The target is a C_GCAxxG_C_C family protein from Bacteroidota, possibly just one domain of it. Its binding site is a mostly helical surface, with nonpolar side chains bordered by charged and polar ones.

Target sequence: MINHDRASNALQMLKSGYNCAQSVLGTFEELISEDNRQAINIASGFGGGMGRLQLTCGALTGAYMVIGLHCSTTVTDEATRKAKARELIQQITLQFSEKHHATSCSELLGQNLNTQEGREAVADQGLTAAVCIPCVYDAVELLQQMGIGC

Starting binder, a 71-residue minibinder: QSAEVEKEFREKWEIFKPDFEDFVIQEVEEEADDDDEDEGEKKKKRKKKKKKKMKKVYEVFRRNFLARKAA

Folding the sequences together gives this model.
Amino acid sequence: MINHDRASNALQMLKSGYNCAQSVLGTFEELISEDNRQAINIASGFGGGMGRLQLTCGALTGAYMVIGLHCSTTVTDEATRKAKARELIQQITLQFSEKHHATSCSELLGQNLNTQEGREAVADQGLTAAVCIPCVYDAVELLQQMGIGC
Amino acid sequence: QSAEVEKEFREKWEIFKPDFEDFVIQEVEEEADDDDEDEGEKKKKRKKKKKKKMKKVYEVFRRNFLARKAA
């Protein structure tokens, strides 16, 4: 059963100042286990499409981290863990692309975050809210549809 | 646009609207204000900025929603 509260909690983390990757990862508390702060810190640099390079969207890279943790708790053989993680990452990326028709921060936002002009356009058009909130929400929903965090 | 598409859009918009509003409010409050303005003018200015941004968020969200349905 999918729990929409988890996606809403990820949006609360985003509103609290966490980047998209931290927000997706942080709402899967049971997978983070003993050191929630360390996992969230690892994701610190994955906003803005990884270091503001505007490559893969932070909602997706956060989801990839969740997949890695999920596989580490459910599969004991390391080679099998890596293969399963790869499979699930490919699956969620395709599903995300079907919903949003892009996977990169640059394509999703349509603005260059590394210029003043681009940052002003993002702020003026509310693109962080209009684009990133649905992406974070959907990434969490897709993970749950795959059976993760249920 | 068909009635079913419009209904689906309105449902999605209502789901995200509170989060959009909270995020926009936070962005407006974090922007620098003119220190020469009194608190009444600052509050009125932020309210106008919020309304303008929310119109933009709606336009972008709707545009993206419709583009994805056409695909």

Every structure and binding effect here is computed, and none is measured. All substitutions are in the binder, which meets the target with two helices, and each design is compared with the parent, the best design so far.

Q: Would tyrosine in place of Lys12 make the binder better?

A: Probably not; it looks worse. Lys12, on the first helix, has no steady target contact. Tyrosine rests against the target's Lys99, but the binder's Asp19 stops packing on the target's Lys15, which may outweigh the gain.

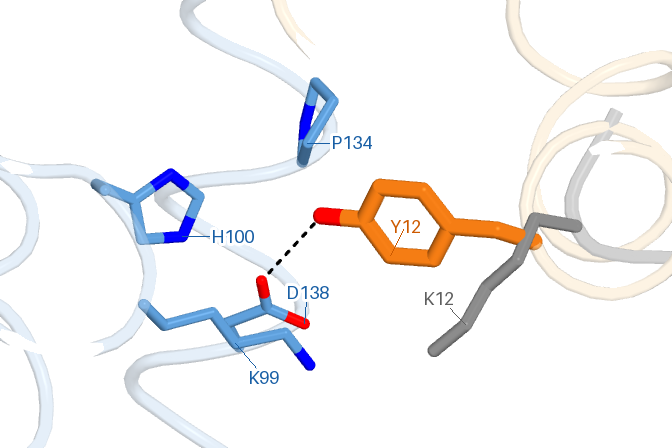
Tyrosine in place of Lys12 near the target's Lys99 and His100, with the old side chain gray, the new orange and target residues blue. These views use one predicted model apiece and draw its polar contacts as dashes; the text goes by what most predictions agree on, which may be fewer bonds.

Q: So if I introduce proline in place of Phe16 and leucine in place of Phe20, does binding go down?

A: Yes, predicted binding drops steeply, and no reliable complex emerges. In the parent, these first-helix rings both cover the target's Ile133 and Pro134, with Phe16 also reaching Tyr137, and Phe20 reaching Ala129 and Ala130. Proline disrupts helices and leucine covers less surface, so either could be responsible.

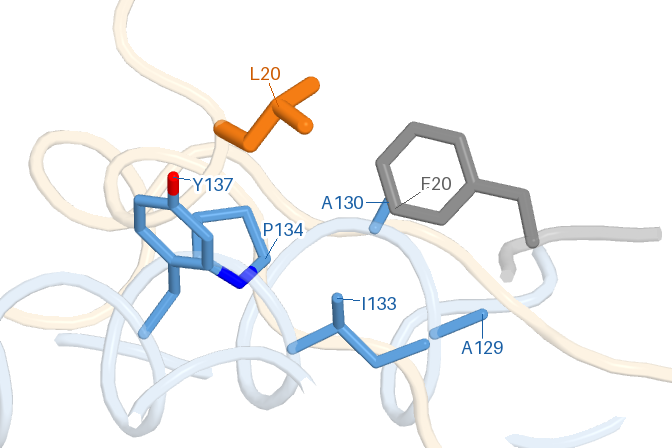
Leucine in place of Phe20, laid onto the parent's pose beside the target's Ala129, Ala130, Ile133 and Pro134.

Q: Is tyrosine in place of Phe16, with threonine in place of Val57, an upgrade for binding?

A: No, it's a large predicted downgrade, with no dependable pose. Val57, on the second helix, normally lies against the target's Gly126 and Ala130. Each substitution brings a hydroxyl to a nonpolar contact, where burying it may be costly.

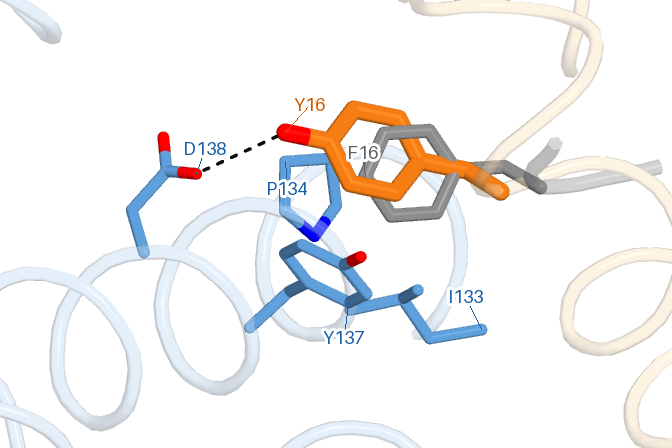
Tyrosine in place of Phe16, with the target's Ile133, Pro134 and Tyr137.

Q: With methionine in place of Phe16 and lysine in place of Asp19, does the binder still hold on as well?

A: No, it is predicted to hold on less well. Methionine keeps the target's Tyr137 but loses Ile133 and Pro134. Lysine touches the target's Leu11 and Tyr137 but gives up aspartate's contact with Ile133 and salt bridge to Lys15. Either change could hurt.

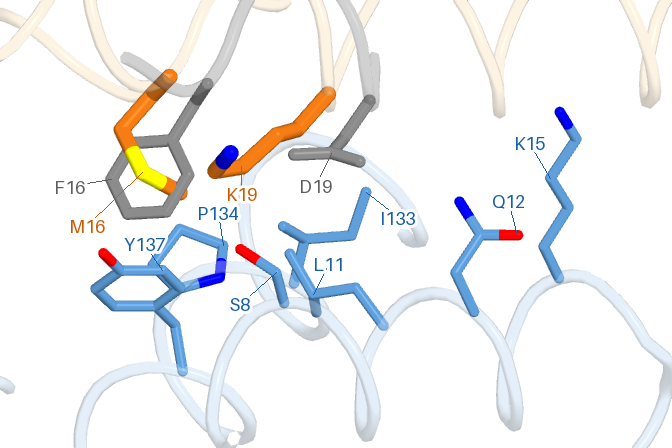
Methionine in place of Phe16 and lysine in place of Asp19, near the target's Leu11, Lys15, Ile133 and Tyr137.

Q: Would arginine in place of Lys53 make the binder better?

A: Probably, yes, and this design becomes the parent. Lys53, on the second helix, only grazes the target's Ala123 and Asp124. Arginine forms a salt bridge with Asp124, hydrogen-bonds to the Ala123 backbone and packs against Ala123 and Gly126. The charge is unchanged, so the gain likely comes from arginine's reach and extra hydrogen-bond donors.

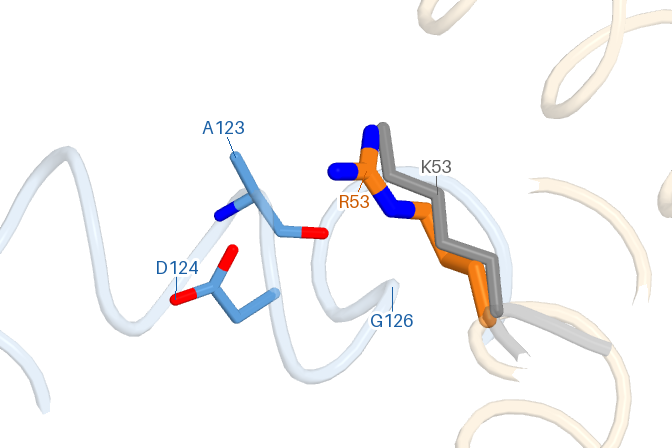
Arginine in place of Lys53, with the target's Ala123, Asp124 and Gly126.

Q: So if I introduce arginine in place of Asn64, does binding go down?

A: No, predicted binding holds steady, and the parent stays. Asn64, on the second helix, brushes the target's Val131. Arginine packs there and hydrogen-bonds to the target's His100, but the binder's Phe23 loses the target's Ala129, perhaps cancelling the benefit.

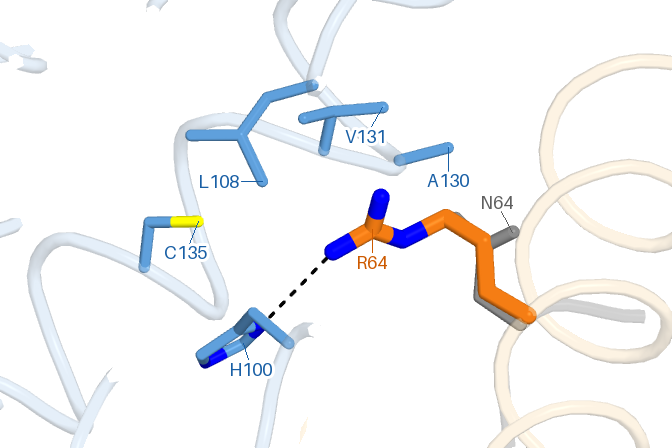
Arginine in place of Asn64, with the target's His100 and Val131.

Q: Is methionine in place of Phe23, with glutamine in place of Arg68, an upgrade over the parent?

A: Yes, it's a predicted upgrade, and both substitutions carry forward. Methionine keeps the ring's contacts with the target's Leu14, Thr128, Ala129 and Ile133. Glutamine still touches the target's Lys99 but loses the hydrogen bond to its backbone. The binder's Arg53 shifts its packing from the target's Gly126 to Asp124. A more flexible fit or less repulsion from Lys99 might help, but neither substitution can be credited alone.

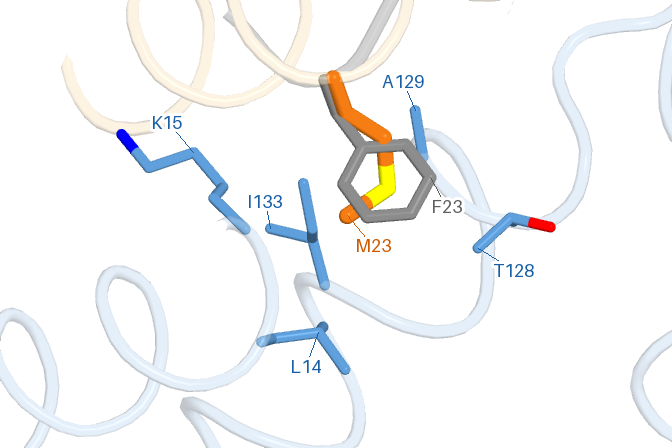
Methionine in place of Phe23, with the target's Leu14, Thr128, Ala129 and Ile133.

Q: With valine in place of Glu31, does the binder still hold on as well?

A: No, its modelled hold weakens. This loop glutamate just skims the target's Ala123, and valine makes no lasting contact. The binder's Arg53 also stops packing on the target's Asp124, so the cost may be indirect.

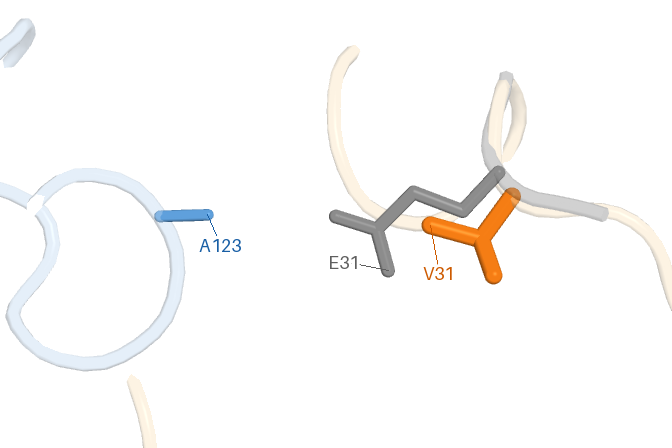
Valine in place of Glu31, near the target's Ala123.

Q: Would glutamate in place of both Asp19 and Phe20 make the binder better?

A: Probably not; it looks far worse and has no trustworthy pose. Position 19 keeps the charge that pairs with the target's Lys15, while position 20 brings a charge to the nonpolar patch around the target's Ile133. The latter seems the likelier problem, though the two are not separated.

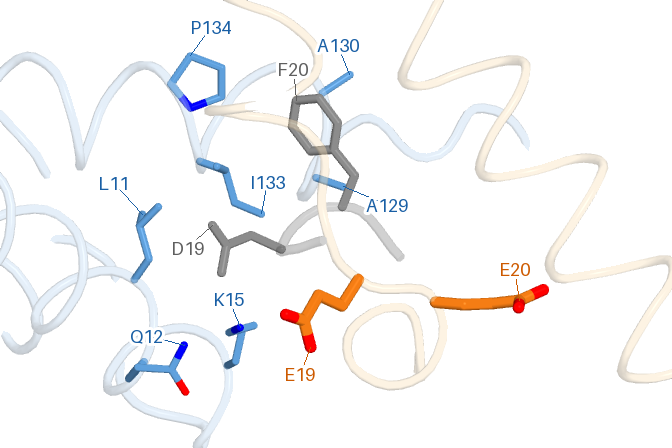
Glutamate in place of Asp19 and Phe20, laid onto the parent's pose near the target's Lys15, Ala130 and Ile133.

Q: So if I introduce asparagine in place of Gln26 and tyrosine in place of Phe61, does binding go down?

A: No, computed binding stays about level, and neither is kept. The shorter amide still hydrogen-bonds to the backbone of the target's Lys15, and tyrosine's ring still rests on the target's Pro134.

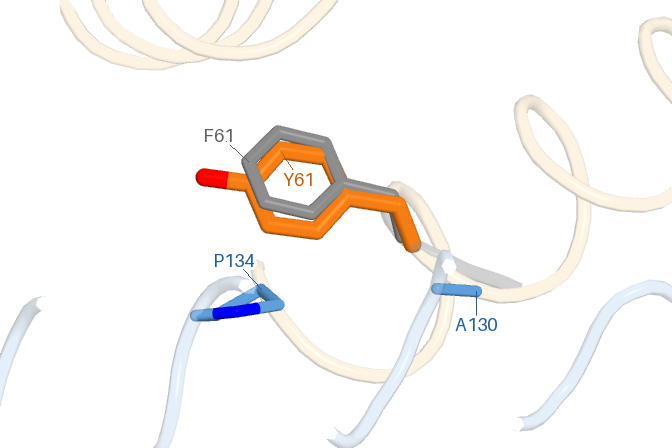
Tyrosine in place of Phe61, with the target's Ala130 and Pro134.

Q: Is isoleucine in place of Val60 an upgrade over the parent?

A: No, it's predicted to be a sideways move. On the second helix, isoleucine keeps valine's contacts with the target's Leu127 and Ala130 and adds Gln125, without evident benefit. Valine stays.

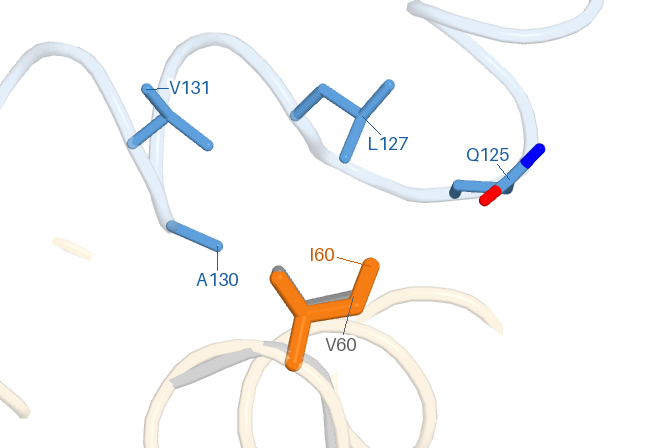
Isoleucine in place of Val60, with the target's Gln125, Leu127 and Ala130.

Q: With leucine in place of Val60, does the binder still hold on as well?

A: No, it is expected to hold on less well. Leucine keeps the target's Ala130 but loses Leu127. Valine and isoleucine branch next to the backbone and leucine branches farther out, so shape appears to matter more than size.

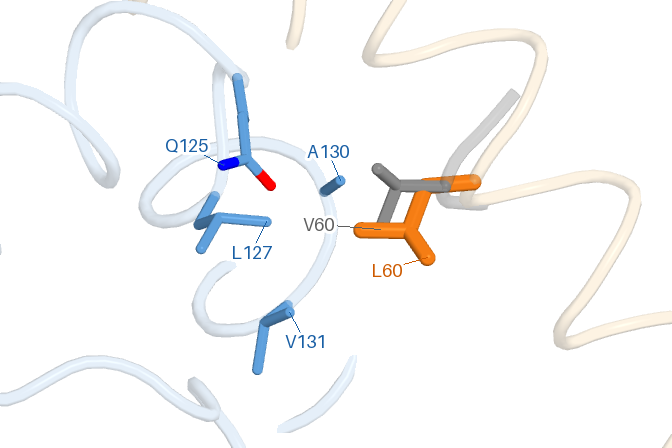
Leucine in place of Val60, with the target's Leu127 and Ala130.

Q: Would phenylalanine in place of Asp22 make the binder better?

A: Probably not; it looks unchanged, so aspartate stays. The ring still packs on the target's Lys15, but the salt bridge goes, and the binder's Met23 loses the target's Leu14. The contacts don't explain why this costs so little.

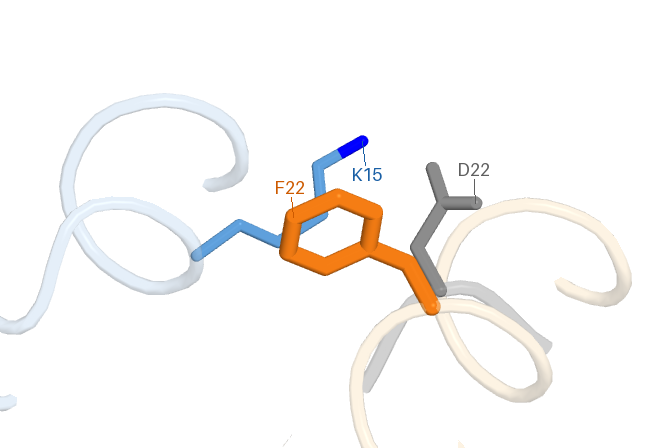
Phenylalanine in place of Asp22, beside the target's Lys15.

Q: So if I introduce arginine in place of Met23 and tryptophan in place of Arg53, does binding go down?

A: Yes, predicted binding falls sharply, leaving no credible pose. Arginine brings a charge to where methionine meets the target's Leu14 and Ile133, and tryptophan cannot form a salt bridge with the target's Asp124. Both may contribute.

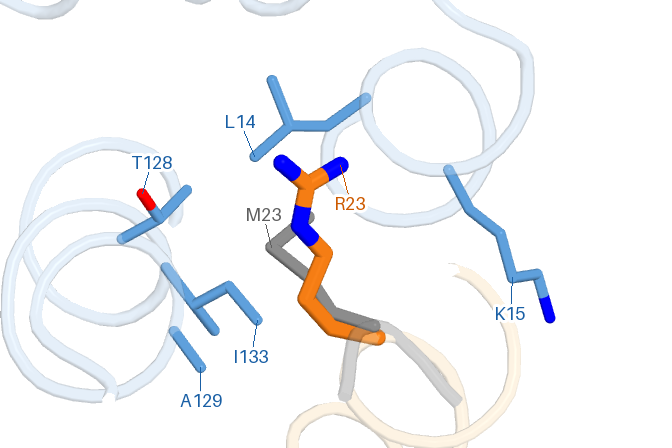
Arginine in place of Met23, with the target's Leu14, Thr128, Ala129 and Ile133.

Q: Is valine in place of Phe20, with alanine in place of Gln26, an upgrade over the parent?

A: No, it's a major computed downgrade. Valine hardly reaches the target's Ala129 and Ile133 and misses Ala130 and Pro134, while alanine loses the hydrogen bond to the target's Lys15. The binder's Phe16 also leaves the target's Leu11. New contacts, from Arg53 to the target's Gly126 and from Gln68 to its His101, apparently cannot compensate.

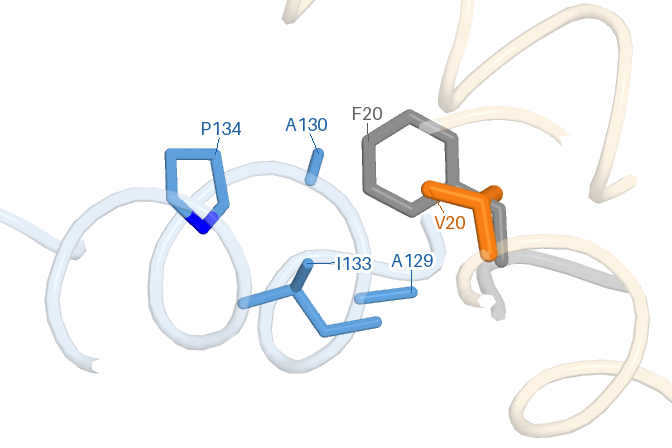
Valine in place of Phe20, with the target's Ala129, Ala130, Ile133 and Pro134.

Q: With leucine in place of Phe20 and glycine in place of Phe61, does the binder still hold on as well?

A: No, its predicted hold is far weaker, and its pose is uncertain. Both rings that go lie against the target's Pro134 in the parent, and glycine may also loosen the second helix.

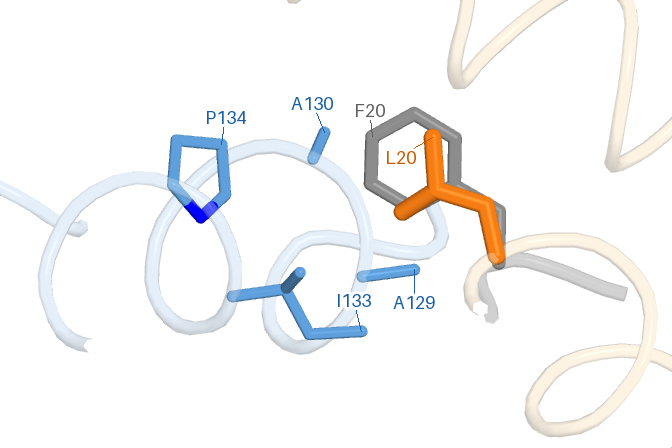
Leucine in place of Phe20, near the target's Ala129, Ala130, Ile133 and Pro134.

The best design overall carries arginine in place of Lys53, methionine in place of Phe23 and glutamine in place of Arg68. It is predicted to bind far better than the start, with a confidently modelled interface.

Final sequence: QSAEVEKEFREKWEIFKPDFEDMVIQEVEEEADDDDEDEGEKKKKRKKKKKKRMKKVYEVFRRNFLAQKAA

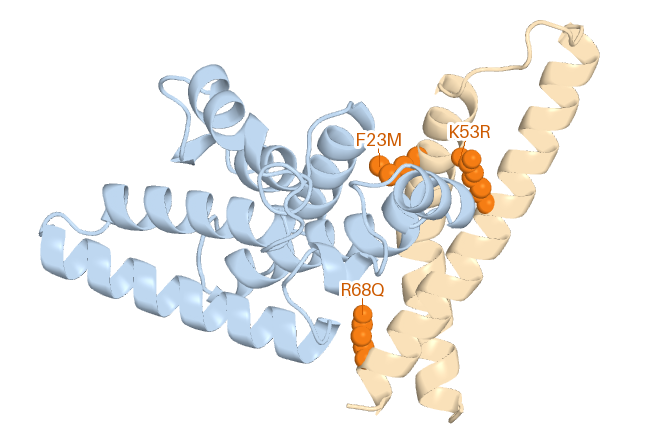
The whole final complex, with the target pale blue, the binder pale orange and the side chains that differ from the start as orange spheres.

For this target, the predictions favor nonpolar cover of its surface around Ala129, Ala130, Ile133 and Pro134, supplied by the binder's Phe16, Phe20, Met23 and Val57, with valine or isoleucine at 60 and an aromatic ring at 61. Around that core, they favor Arg53 against the target's Asp124, and Asp19 and an amide at 26 against its Lys15. Gln68 belongs to the best design, though its own contribution is unknown.

The predictions argue against tyrosine at 12, valine at 31 and leucine at 60. They also discourage shrinking the core rings or putting charges in the core, although those changes always come paired with another substitution. Every design that replaces Phe16 or Phe20 fares worse, and an added contact is no guarantee of a predicted gain.